# Changing an antibody Fv against a KTSC domain-containing protein

Target, from Xanthomonadaceae: MAWKKVESYSFGYRHSDKKFWVYYTLENTNTTTQLFVTPTQFTALAQLFTSSQSVNYETTGGYFSTGAHTLA

Starting antibody: VH: EVQLVESGGGLVQPGGSLRLSCAASGFTFRFSPAHWVRQAPGKGLEWVASIFSLLGSTSYADSVKGRFTISADTSKNTAYLQMNSLRAEDTAVYYCARTLIPFGSDEETRFPYYSDYWGQGTLVTVSS VL: DIQMTQSPSSLSASVGDRVTITCRASQSIDDFLAWYQQKPGKAPKLLIYSASTLQSGVPSRFSGSRSGTDFTLTISSLQPEDFATYYCQQVYSKVSTFGQGTKVEIK

Structure prediction before any mutation:
């Protein structure tokens, strides 16, 4: 099993300890994953997730990747 | 302290509708999936529906798909089950349950949707 | 949907007995399985999650194990408060399912 569609996500920041994270779910699962990230990763991932209609996750290597974009 | 209080059960005729509520305290449904699980008299447990409001995800058992709708109002910290086109086989005690998603300590943590707290249930009887 | 076949459907046992309850999944569910205890007129209570992890506050006489798609709940020395019905639940797939239940009765 290599690629699963990211079905949902939510980014968060907790001021008390300056922690940044993303919650995400993968298609056909009953599990939420919490991923802590650095501030730089937070910004990069937020841009990746919002720049595409679909984002996929490769479960073996741990890659987030957009689907194909068609430029106008 | 965690509490889940179901309400809205009662007697209804076949084909009727009913809306169940699950009011929560001690945690927020914004960060905790909510579940409805039912139990017909003298029978086992049957999962009905789940919602995770933060992520906008819902799921339904085949037996209720198209007839029941799960929702939540996080401002009222309440989950709902709208039941339409009710049938006699929908007669059951309906339990509300939740999954705790604690703040993880590792870089990556998975939280499968186990039901760690349950309300006491509300009885729905569908009969003519 | 993933079917959870629980056995036995009921059993009689005495205080102090070792009790074993089995659930079989119709396909691989990894360790995404929970065990619940339910007493008459009460809501279920989570005992074990992730196949073998005890929920906080659950006595150590309860244990869970997995061999492939076969899952086992064991009560090492049955106590009077353990007479109840037990259910397994898979949470691997988006559509969750329970076993049929096992009623543990006093002999």
């Amino acid at each position: 099993m290599a690629w699963k569609k990211v079905e949902s996500y939510s980014f968060g920041y907790r001021h008390s300890d300056k922690k940044f994270w993303v919650y995400y779910t993968l298609e056909n699962t009953n599990t939420t994953t919490q991923l802590f990230v650095t501030p730089t990763q937070f910004t990069a991932l937020a841009q990746l997730f919002t720049s595409s209609q679909s984002v996929n996750y490769e479960t073996t290597g741990g890659y987030f990747s957009t689907g194909a974009h068609t430029l106008a | 302290e965690v509490q889940l209080v179901e309400s809205g059960g009662g007697l209804v005729q076949p084909g009727g509708s009913l809306r169940l509520s699950c009011a929560a305290s001690g945690f927020t449904f914004r960060f905790s999936p909510a579940h409805w699980v039912r139990q017909a008299p003298g029978k086992g447990l049957e999962w009905v529906a789940s919602i995770f409001s933060l992520l906008g995800s819902t799921s339904y058992a085949d037996s209720v798909k198209g007839r029941f709708t799960i929702s939540a109002d996080t401002s009222k910290n309440t989950a709902y089950l709208q039941m339409n086109s009710l049938r006699a086989e929908d007669t059951a005690v309906y339990y509300c349950a939740r999954t705790l998603i604690p703040f993880g300590s590792d870089e990556e943590t998975r939280f499968p949707y186990y039901s760690d707290y349950w309300g006491q249930g509300t009885l729905v009887t569908v009969s003519s | 949907d993933i079917q959870m076949t629980q056995s036995p459907s009921s059993l009689s046992a005495s205080v102090g007995d070792r009790v074993t309850i089995t659930c079989r999944a119709s396909q691989s569910i990894d360790d995404f399985l929970a065990w619940y205890q339910q007493k008459p007129g009460k809501a279920p209570k989570l005992l074990i999650y992730s196949a073998s992890t005890l929920q906080s506050g659950v006595p150590s006489r309860f244990s869970g194990s997995r061999s492939g798609t076969d899952f086992t709940l064991t009560i090492s020395s049955l106590q009077p408060e353990d007479f109840a019905t037990y259910y397994c639940q898979q949470v691997y797939s988006k559509v969750s399912t329970f076993g049929q239940g096992t009623k543990v009765e006093i002999k």

The site is mostly β-strand, with a loop at target Asn28 to Asn30. The antibody's CDR-H3 pairs backbone to backbone along target Asn30 to Phe36, while CDR-H2 rests against target Tyr9, Ser10, Tyr23 and Thr32.

All structures and effects on binding are computed, not measured. Antibody residues are marked VH or VL and numbered sequentially along each chain. Each mutant is made from the parent sequence, the best design so far.

## Mutant 1

Will the target be bound less tightly after VH F31H, VH F103T and VL Y92I?

Prediction: Yes, less tightly. In the parent, VH Phe103 lies against target Arg14, Trp21, Gln34 and Phe36, a broad patch that threonine probably cannot cover. VH Phe31 has no stable contact, and VL Tyr92 only grazes the target loop. The mutant cannot be placed reliably, so the cause remains uncertain.

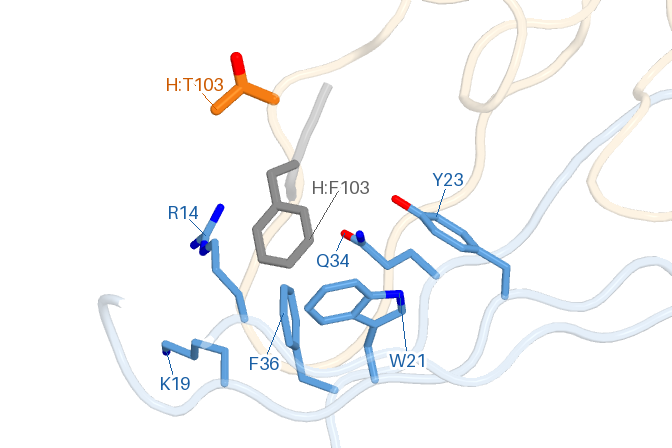
VH F103T, overlaid on the parent's pose, with the old side chain gray, the new orange, and target residues including Arg14, Trp21 and Phe36 blue. In every panel, a dashed line is a polar contact in that particular model; some don't hold up in repeat predictions, and the text doesn't count them.

## Mutant 2

Are VH F52E and VL K94Y bad news for binding?

Prediction: Yes, modelled binding suffers badly, and no dependable pose emerges. VH Phe52 in CDR-H2 rests on target Thr32, and VL Lys94 in CDR-L3 forms a salt bridge with target Glu7. Replacing the ring with an acid or removing the positive charge could each be costly.

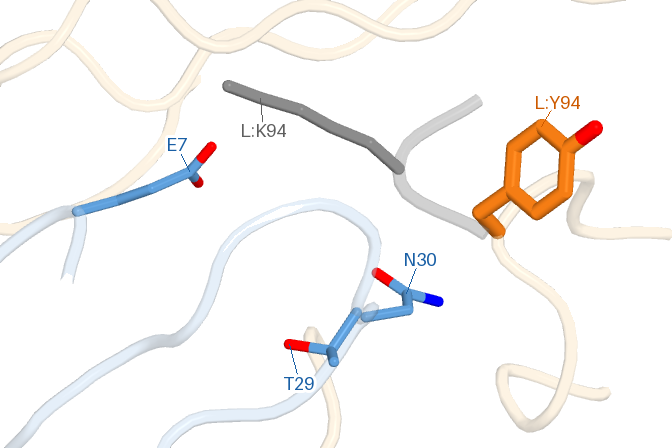
VL K94Y with target Glu7, Thr29 and Asn30.

## Mutant 3

Do VH P102M, E107R and Y113F reduce the antibody's hold?

Prediction: Yes, greatly, leaving its position uncertain. VH Tyr113 covers target Asn30 to Thr32 and hydrogen-bonds to Thr32, a bond that may need the hydroxyl phenylalanine lacks. Losing rigid VH Pro102 near target Gln34, or reversing the charge of VH Glu107 beside target Phe36, may also matter.

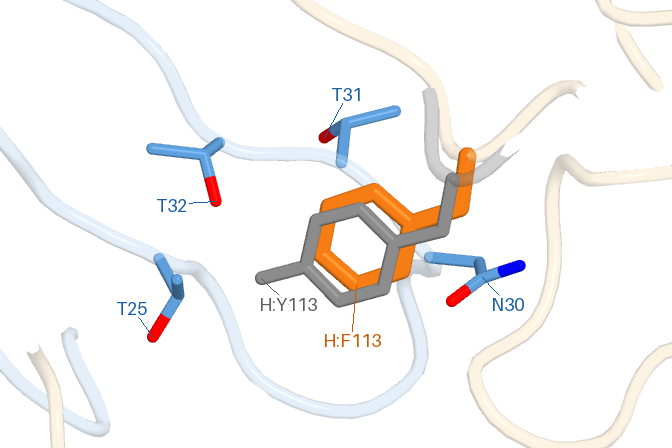
VH Y113F with target Thr25 and Asn30 to Thr32.

## Mutant 4

Does VH D106G cost us any binding?

Prediction: No, it gains binding and becomes the parent sequence. This CDR-H3 position only brushes target Phe36 before and after, and VH Phe103 loses its packing against target Gln34, so contacts do not explain the gain. Glycine may let the loop turn more easily.

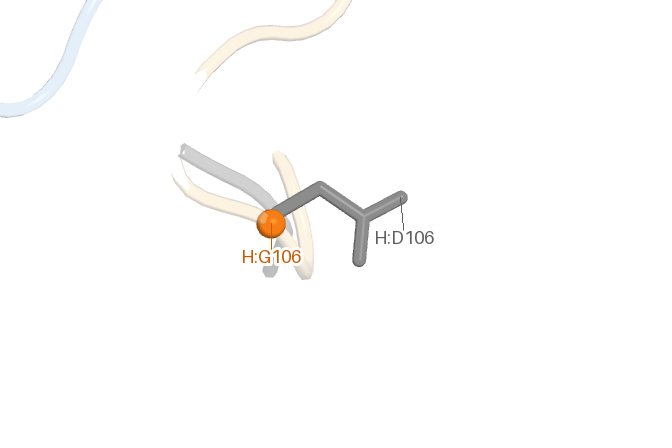
VH D106G, with no target residue near enough to show.

## Mutant 5

Will binding be looser after VH L55I, F103L and T109G?

Prediction: Yes, much looser. VH residue 55 trades target Tyr9, Ser10 and Tyr23 for Thr25. VH Leu103 keeps target Trp21 and gains Tyr23 but gives up Arg14 and Phe36. VH Gly109 still pairs with target Gln34, yet VH Glu107 loses its backbone bond to target Phe36. New loop bonds to target Arg14 and Tyr23 apparently do not compensate.

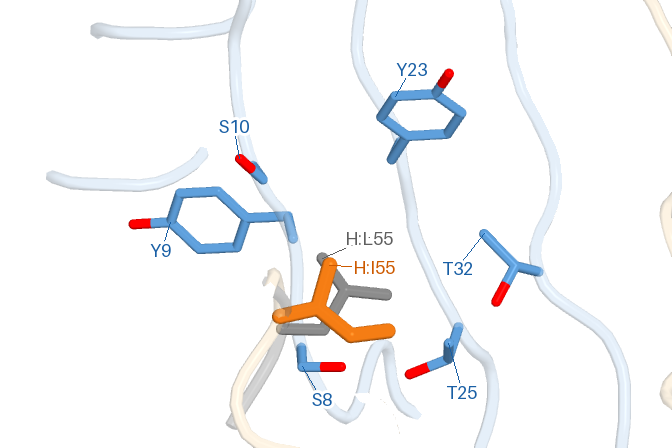
VH L55I with target Tyr9, Ser10, Tyr23 and Thr25.

## Mutant 6

Is VH I101F bad news for binding?

Prediction: Yes, binding suffers. Isoleucine in this CDR-H3 position sits against target Thr32, whereas phenylalanine merely skims target Tyr23. The ring probably fits the space poorly, even though VH Leu55 and VH Phe103 pick up contacts.

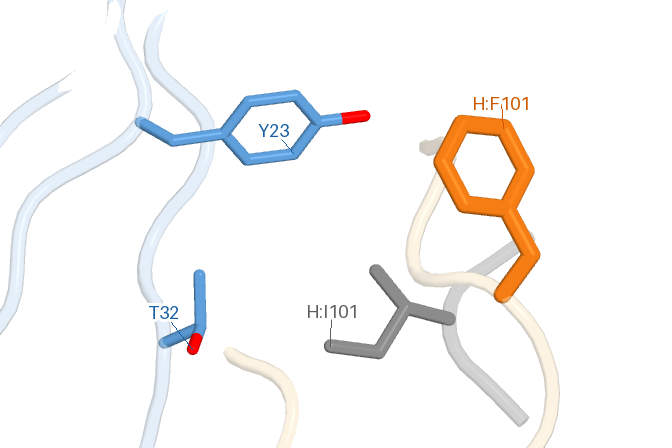
VH I101F with target Tyr23 and Thr32.

## Mutant 7

Do VH S57L, G104L and F111S weaken the hold on the target?

Prediction: Yes, sharply. VH Leu57 reaches target Glu7, Ser8 and Thr25, where serine only grazed Ser8. However, VH Leu104 loses glycine's backbone bond to target Gln34. VH Ser111 still pairs with target Thr32, but neighbouring VH Arg110 leaves target Thr31. Disturbing CDR-H3 seems to outweigh the added CDR-H2 packing.

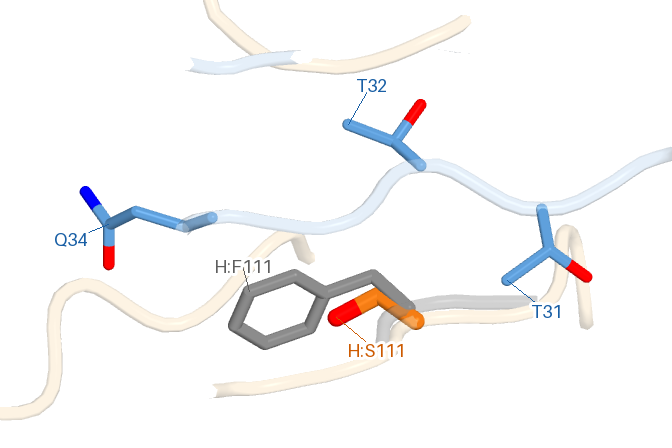
VH F111S with target Thr31, Thr32 and Gln34.

## Mutant 8

Does VH F103D cost us any binding?

Prediction: Yes, computed binding falls. The ring's contacts with target Arg14, Trp21 and Phe36 vanish, and VH Gly104 loses its bond to target Gln34. Aspartate finds no lasting partner, not even the arginine, suggesting that this patch prefers a broad hydrophobic surface.

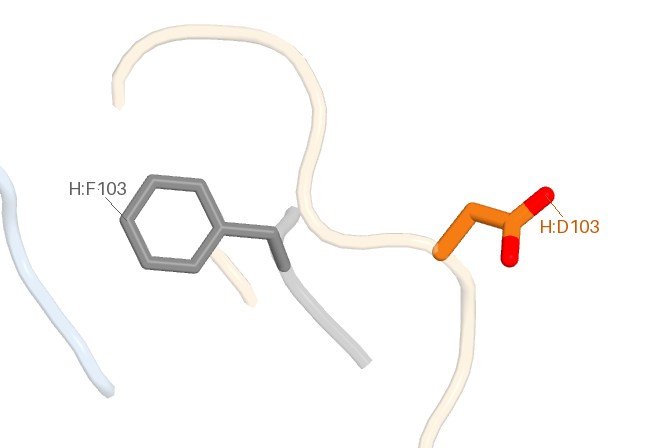
VH F103D, with the parent overlaid on the mutant's pose and no target residue near enough to show.

## Mutant 9

Will the target be bound less tightly after VH E107S and VL S96N?

Prediction: No, more tightly, and both changes join the parent sequence. VH Ser107 keeps the backbone bond to target Phe36, which needs no glutamate side chain. VL residue 96 in CDR-L3 still just brushes target Asn30. These unchanged contacts leave the gain unexplained.

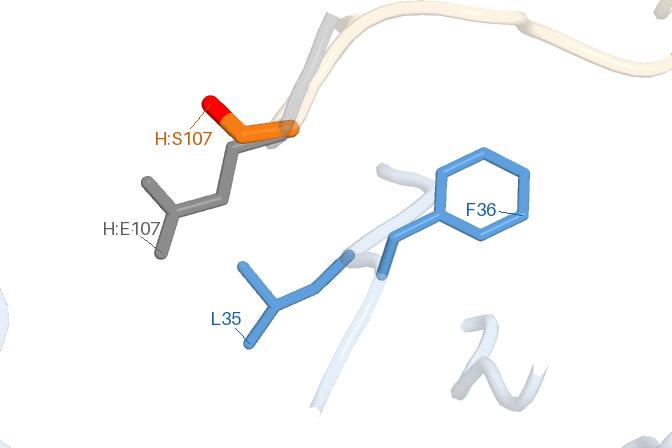
VH E107S with target Leu35 and Phe36.

## Mutant 10

Are VH I101V, G104M and Y113S bad news for binding?

Prediction: Yes, very bad, with no trustworthy pose. In the current parent, VH Ile101 only skims target Tyr23 and Thr32, VH Gly104 bonds to target Gln34, and VH Tyr113 covers target Asn30 to Thr32. Serine probably cannot replace that ring, and methionine may restrict a bend that glycine allows.

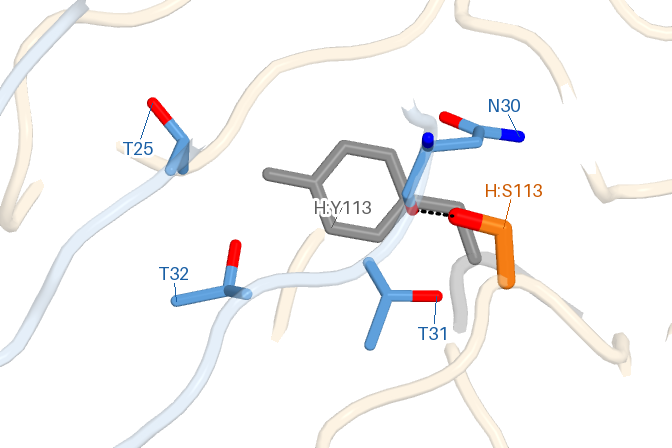
VH Y113S with target Thr25 and Asn30 to Thr32.

## Mutant 11

Do VH S107E and VL F32D reduce the antibody's hold?

Prediction: No, it is about the same, and the parent stays. VH residue 107 still pairs with target Phe36, and VL residue 32 in CDR-L1 still grazes target Thr31. VH Arg110 gains a hydrogen bond to that threonine, without evident net benefit.

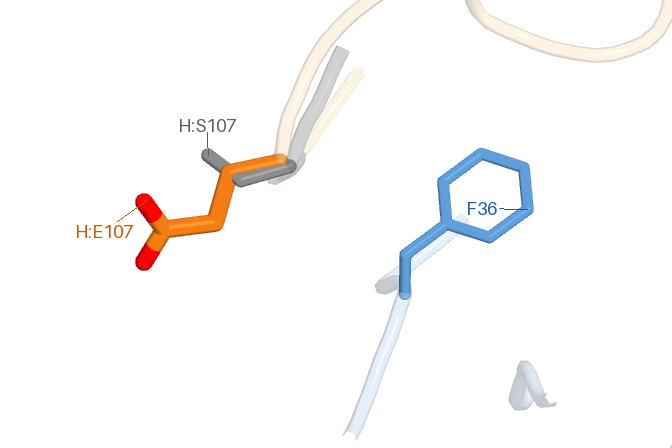
VH S107E with target Phe36.

## Mutant 12

Do VH F52V and P112G cost us any binding?

Prediction: Yes, a great deal. The smaller VH Val52 no longer reaches target Thr32, and VH Gly112 only brushes target Thr31, where proline sat snugly. VH Tyr113 also loses its backbone bond to target Asn30, perhaps because proline held the loop in shape.

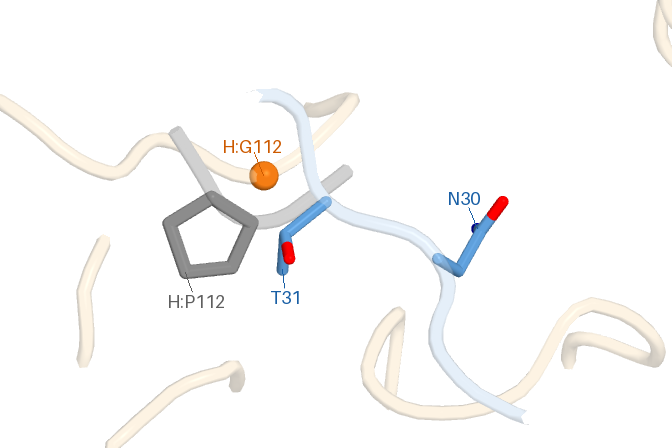
VH P112G with target Asn30 and Thr31.

## Mutant 13

Will binding be looser after VH F52I, G104S and S107D?

Prediction: Yes, far looser. These positions meet target Thr32, Gln34 and Phe36 respectively in the parent, but the mutant's contacts cannot be assigned. Losing the ring or glycine's flexibility seems the likelier cause, since mutant 11 tolerates an acid at VH 107.

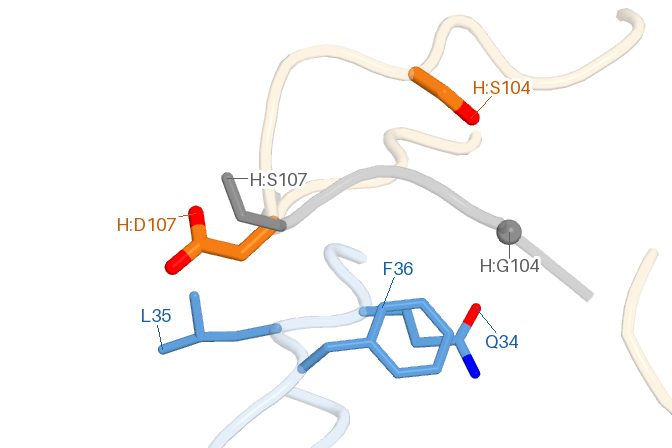
VH S107D and G104S with target Gln34, Leu35 and Phe36.

## Mutant 14

Is VH F111L bad news for binding?

Prediction: Yes, binding suffers severely, and no reliable complex is found. VH Phe111 pairs with target Thr32 through its backbone, which leucine could also do in principle. The ring may therefore support the CDR-H3 shape that pairing requires.

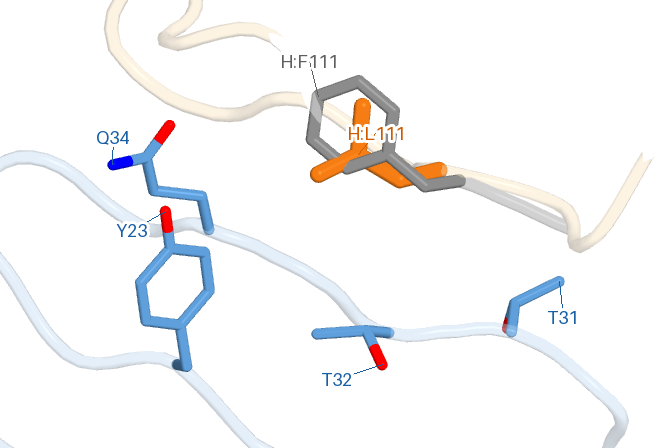
VH F111L with target Tyr23, Thr31, Thr32 and Gln34.

## Mutant 15

Do VH T28S, VH S107E and VL N96S weaken the hold?

Prediction: Yes, the hold is reduced. VH residue 28 in CDR-H1 still has no stable contact, VH Glu107 pairs with target Phe36, and VL Ser96 grazes target Asn30. Contacts offer no explanation, but the decline is consistent with undoing mutant 9.

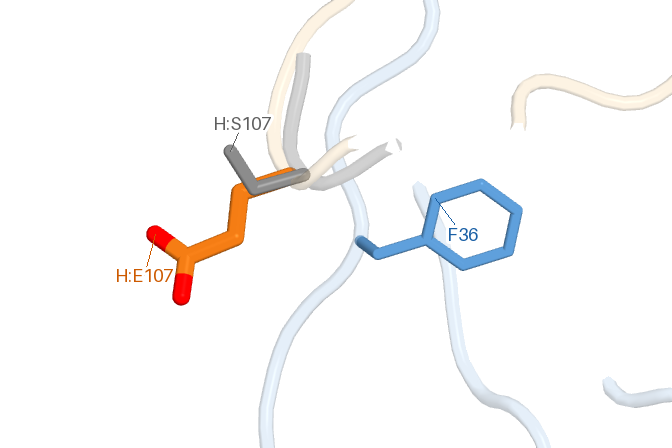
VH S107E beside target Phe36.

## Mutant 16

Do VH L54E, I101Y and S105F cost us any binding?

Prediction: Yes, heavily, and the pose is unresolved. Glutamate puts a charge where VH Leu54 rests on target Ser10 and Tyr23. VH Tyr101 may fit poorly near target Thr32, as suspected for phenylalanine. VH Phe105 adds bulk where serine has no lasting contact.

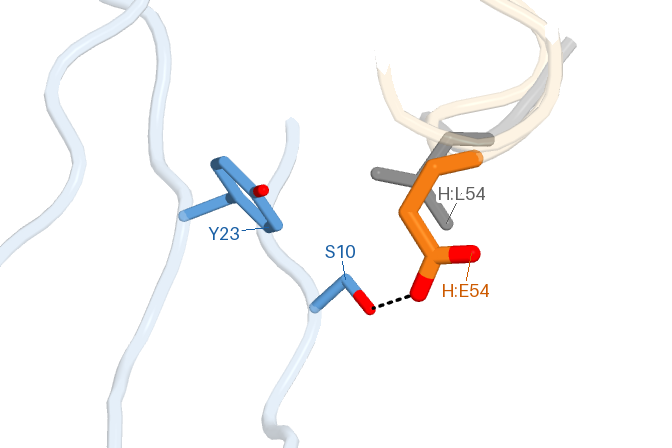
VH L54E with target Ser10 and Tyr23.

## Mutant 17

Will the target be bound less tightly after VH T109S, VL F32Y and VL S93L?

Prediction: No, more tightly, and all three changes are kept. VH Ser109 preserves the backbone pairing with target Gln34. VL Tyr32 and VL Leu93, like their predecessors, only skim target Thr31 and the target loop respectively. VH Glu108 loses its hydrogen bond to target Tyr24, so contacts do not account for the gain.

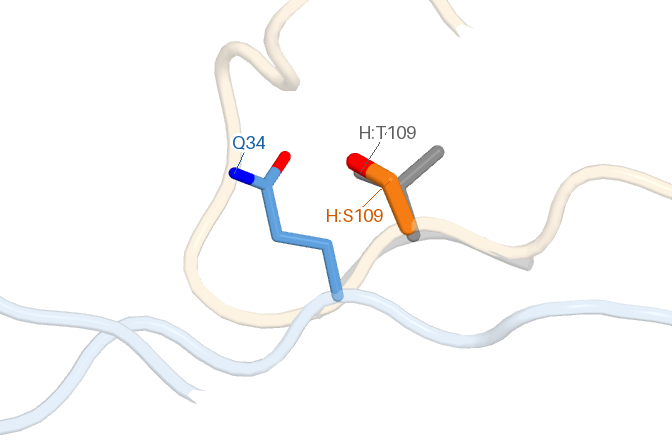
VH T109S with target Gln34.

## What this target wants

The best design overall: VH: EVQLVESGGGLVQPGGSLRLSCAASGFTFRFSPAHWVRQAPGKGLEWVASIFSLLGSTSYADSVKGRFTISADTSKNTAYLQMNSLRAEDTAVYYCARTLIPFGSGSESRFPYYSDYWGQGTLVTVSS VL: DIQMTQSPSSLSASVGDRVTITCRASQSIDDYLAWYQQKPGKAPKLLIYSASTLQSGVPSRFSGSRSGTDFTLTISSLQPEDFATYYCQQVYLKVNTFGQGTKVEIK

It carries VH D106G, E107S and T109S with VL F32Y, S93L and S96N. It is predicted to bind far better than the start, with a confidently modelled interface.

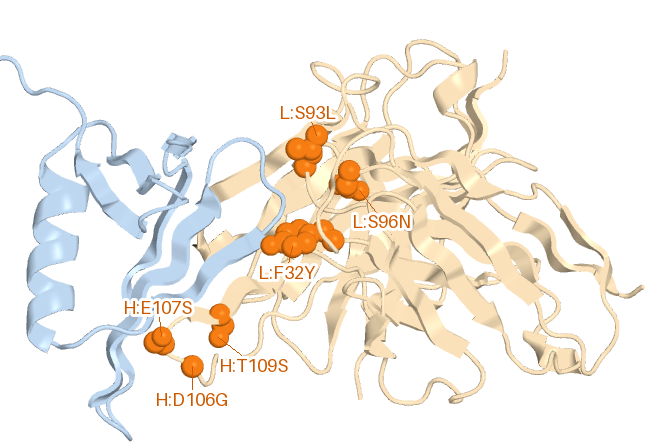
The final complex, with the target pale blue, the antibody pale orange and side chains that differ from the start as orange spheres.

The predictions favor a CDR-H3 that extends the target's sheet, with VH 107, 109, 111 and 113 pairing with target Phe36, Gln34, Thr32 and Asn30 respectively. Serine serves at VH 107 and 109, and glycine helps at VH 106. Single changes support keeping aromatic VH Phe103 against target Arg14, Trp21 and Phe36, the ring of VH Phe111, and isoleucine over phenylalanine at VH 101.

Evidence from grouped changes is less direct. It favors rings at VH 52 and 113, leucines at VH 54 and 55, flexible VH Gly104, rigid VH Pro112, and positive VL Lys94 opposite target Glu7. The predictions argue against shrinking those rings, placing acids at hydrophobic contacts, or adding packing at the expense of CDR-H3's backbone bonds.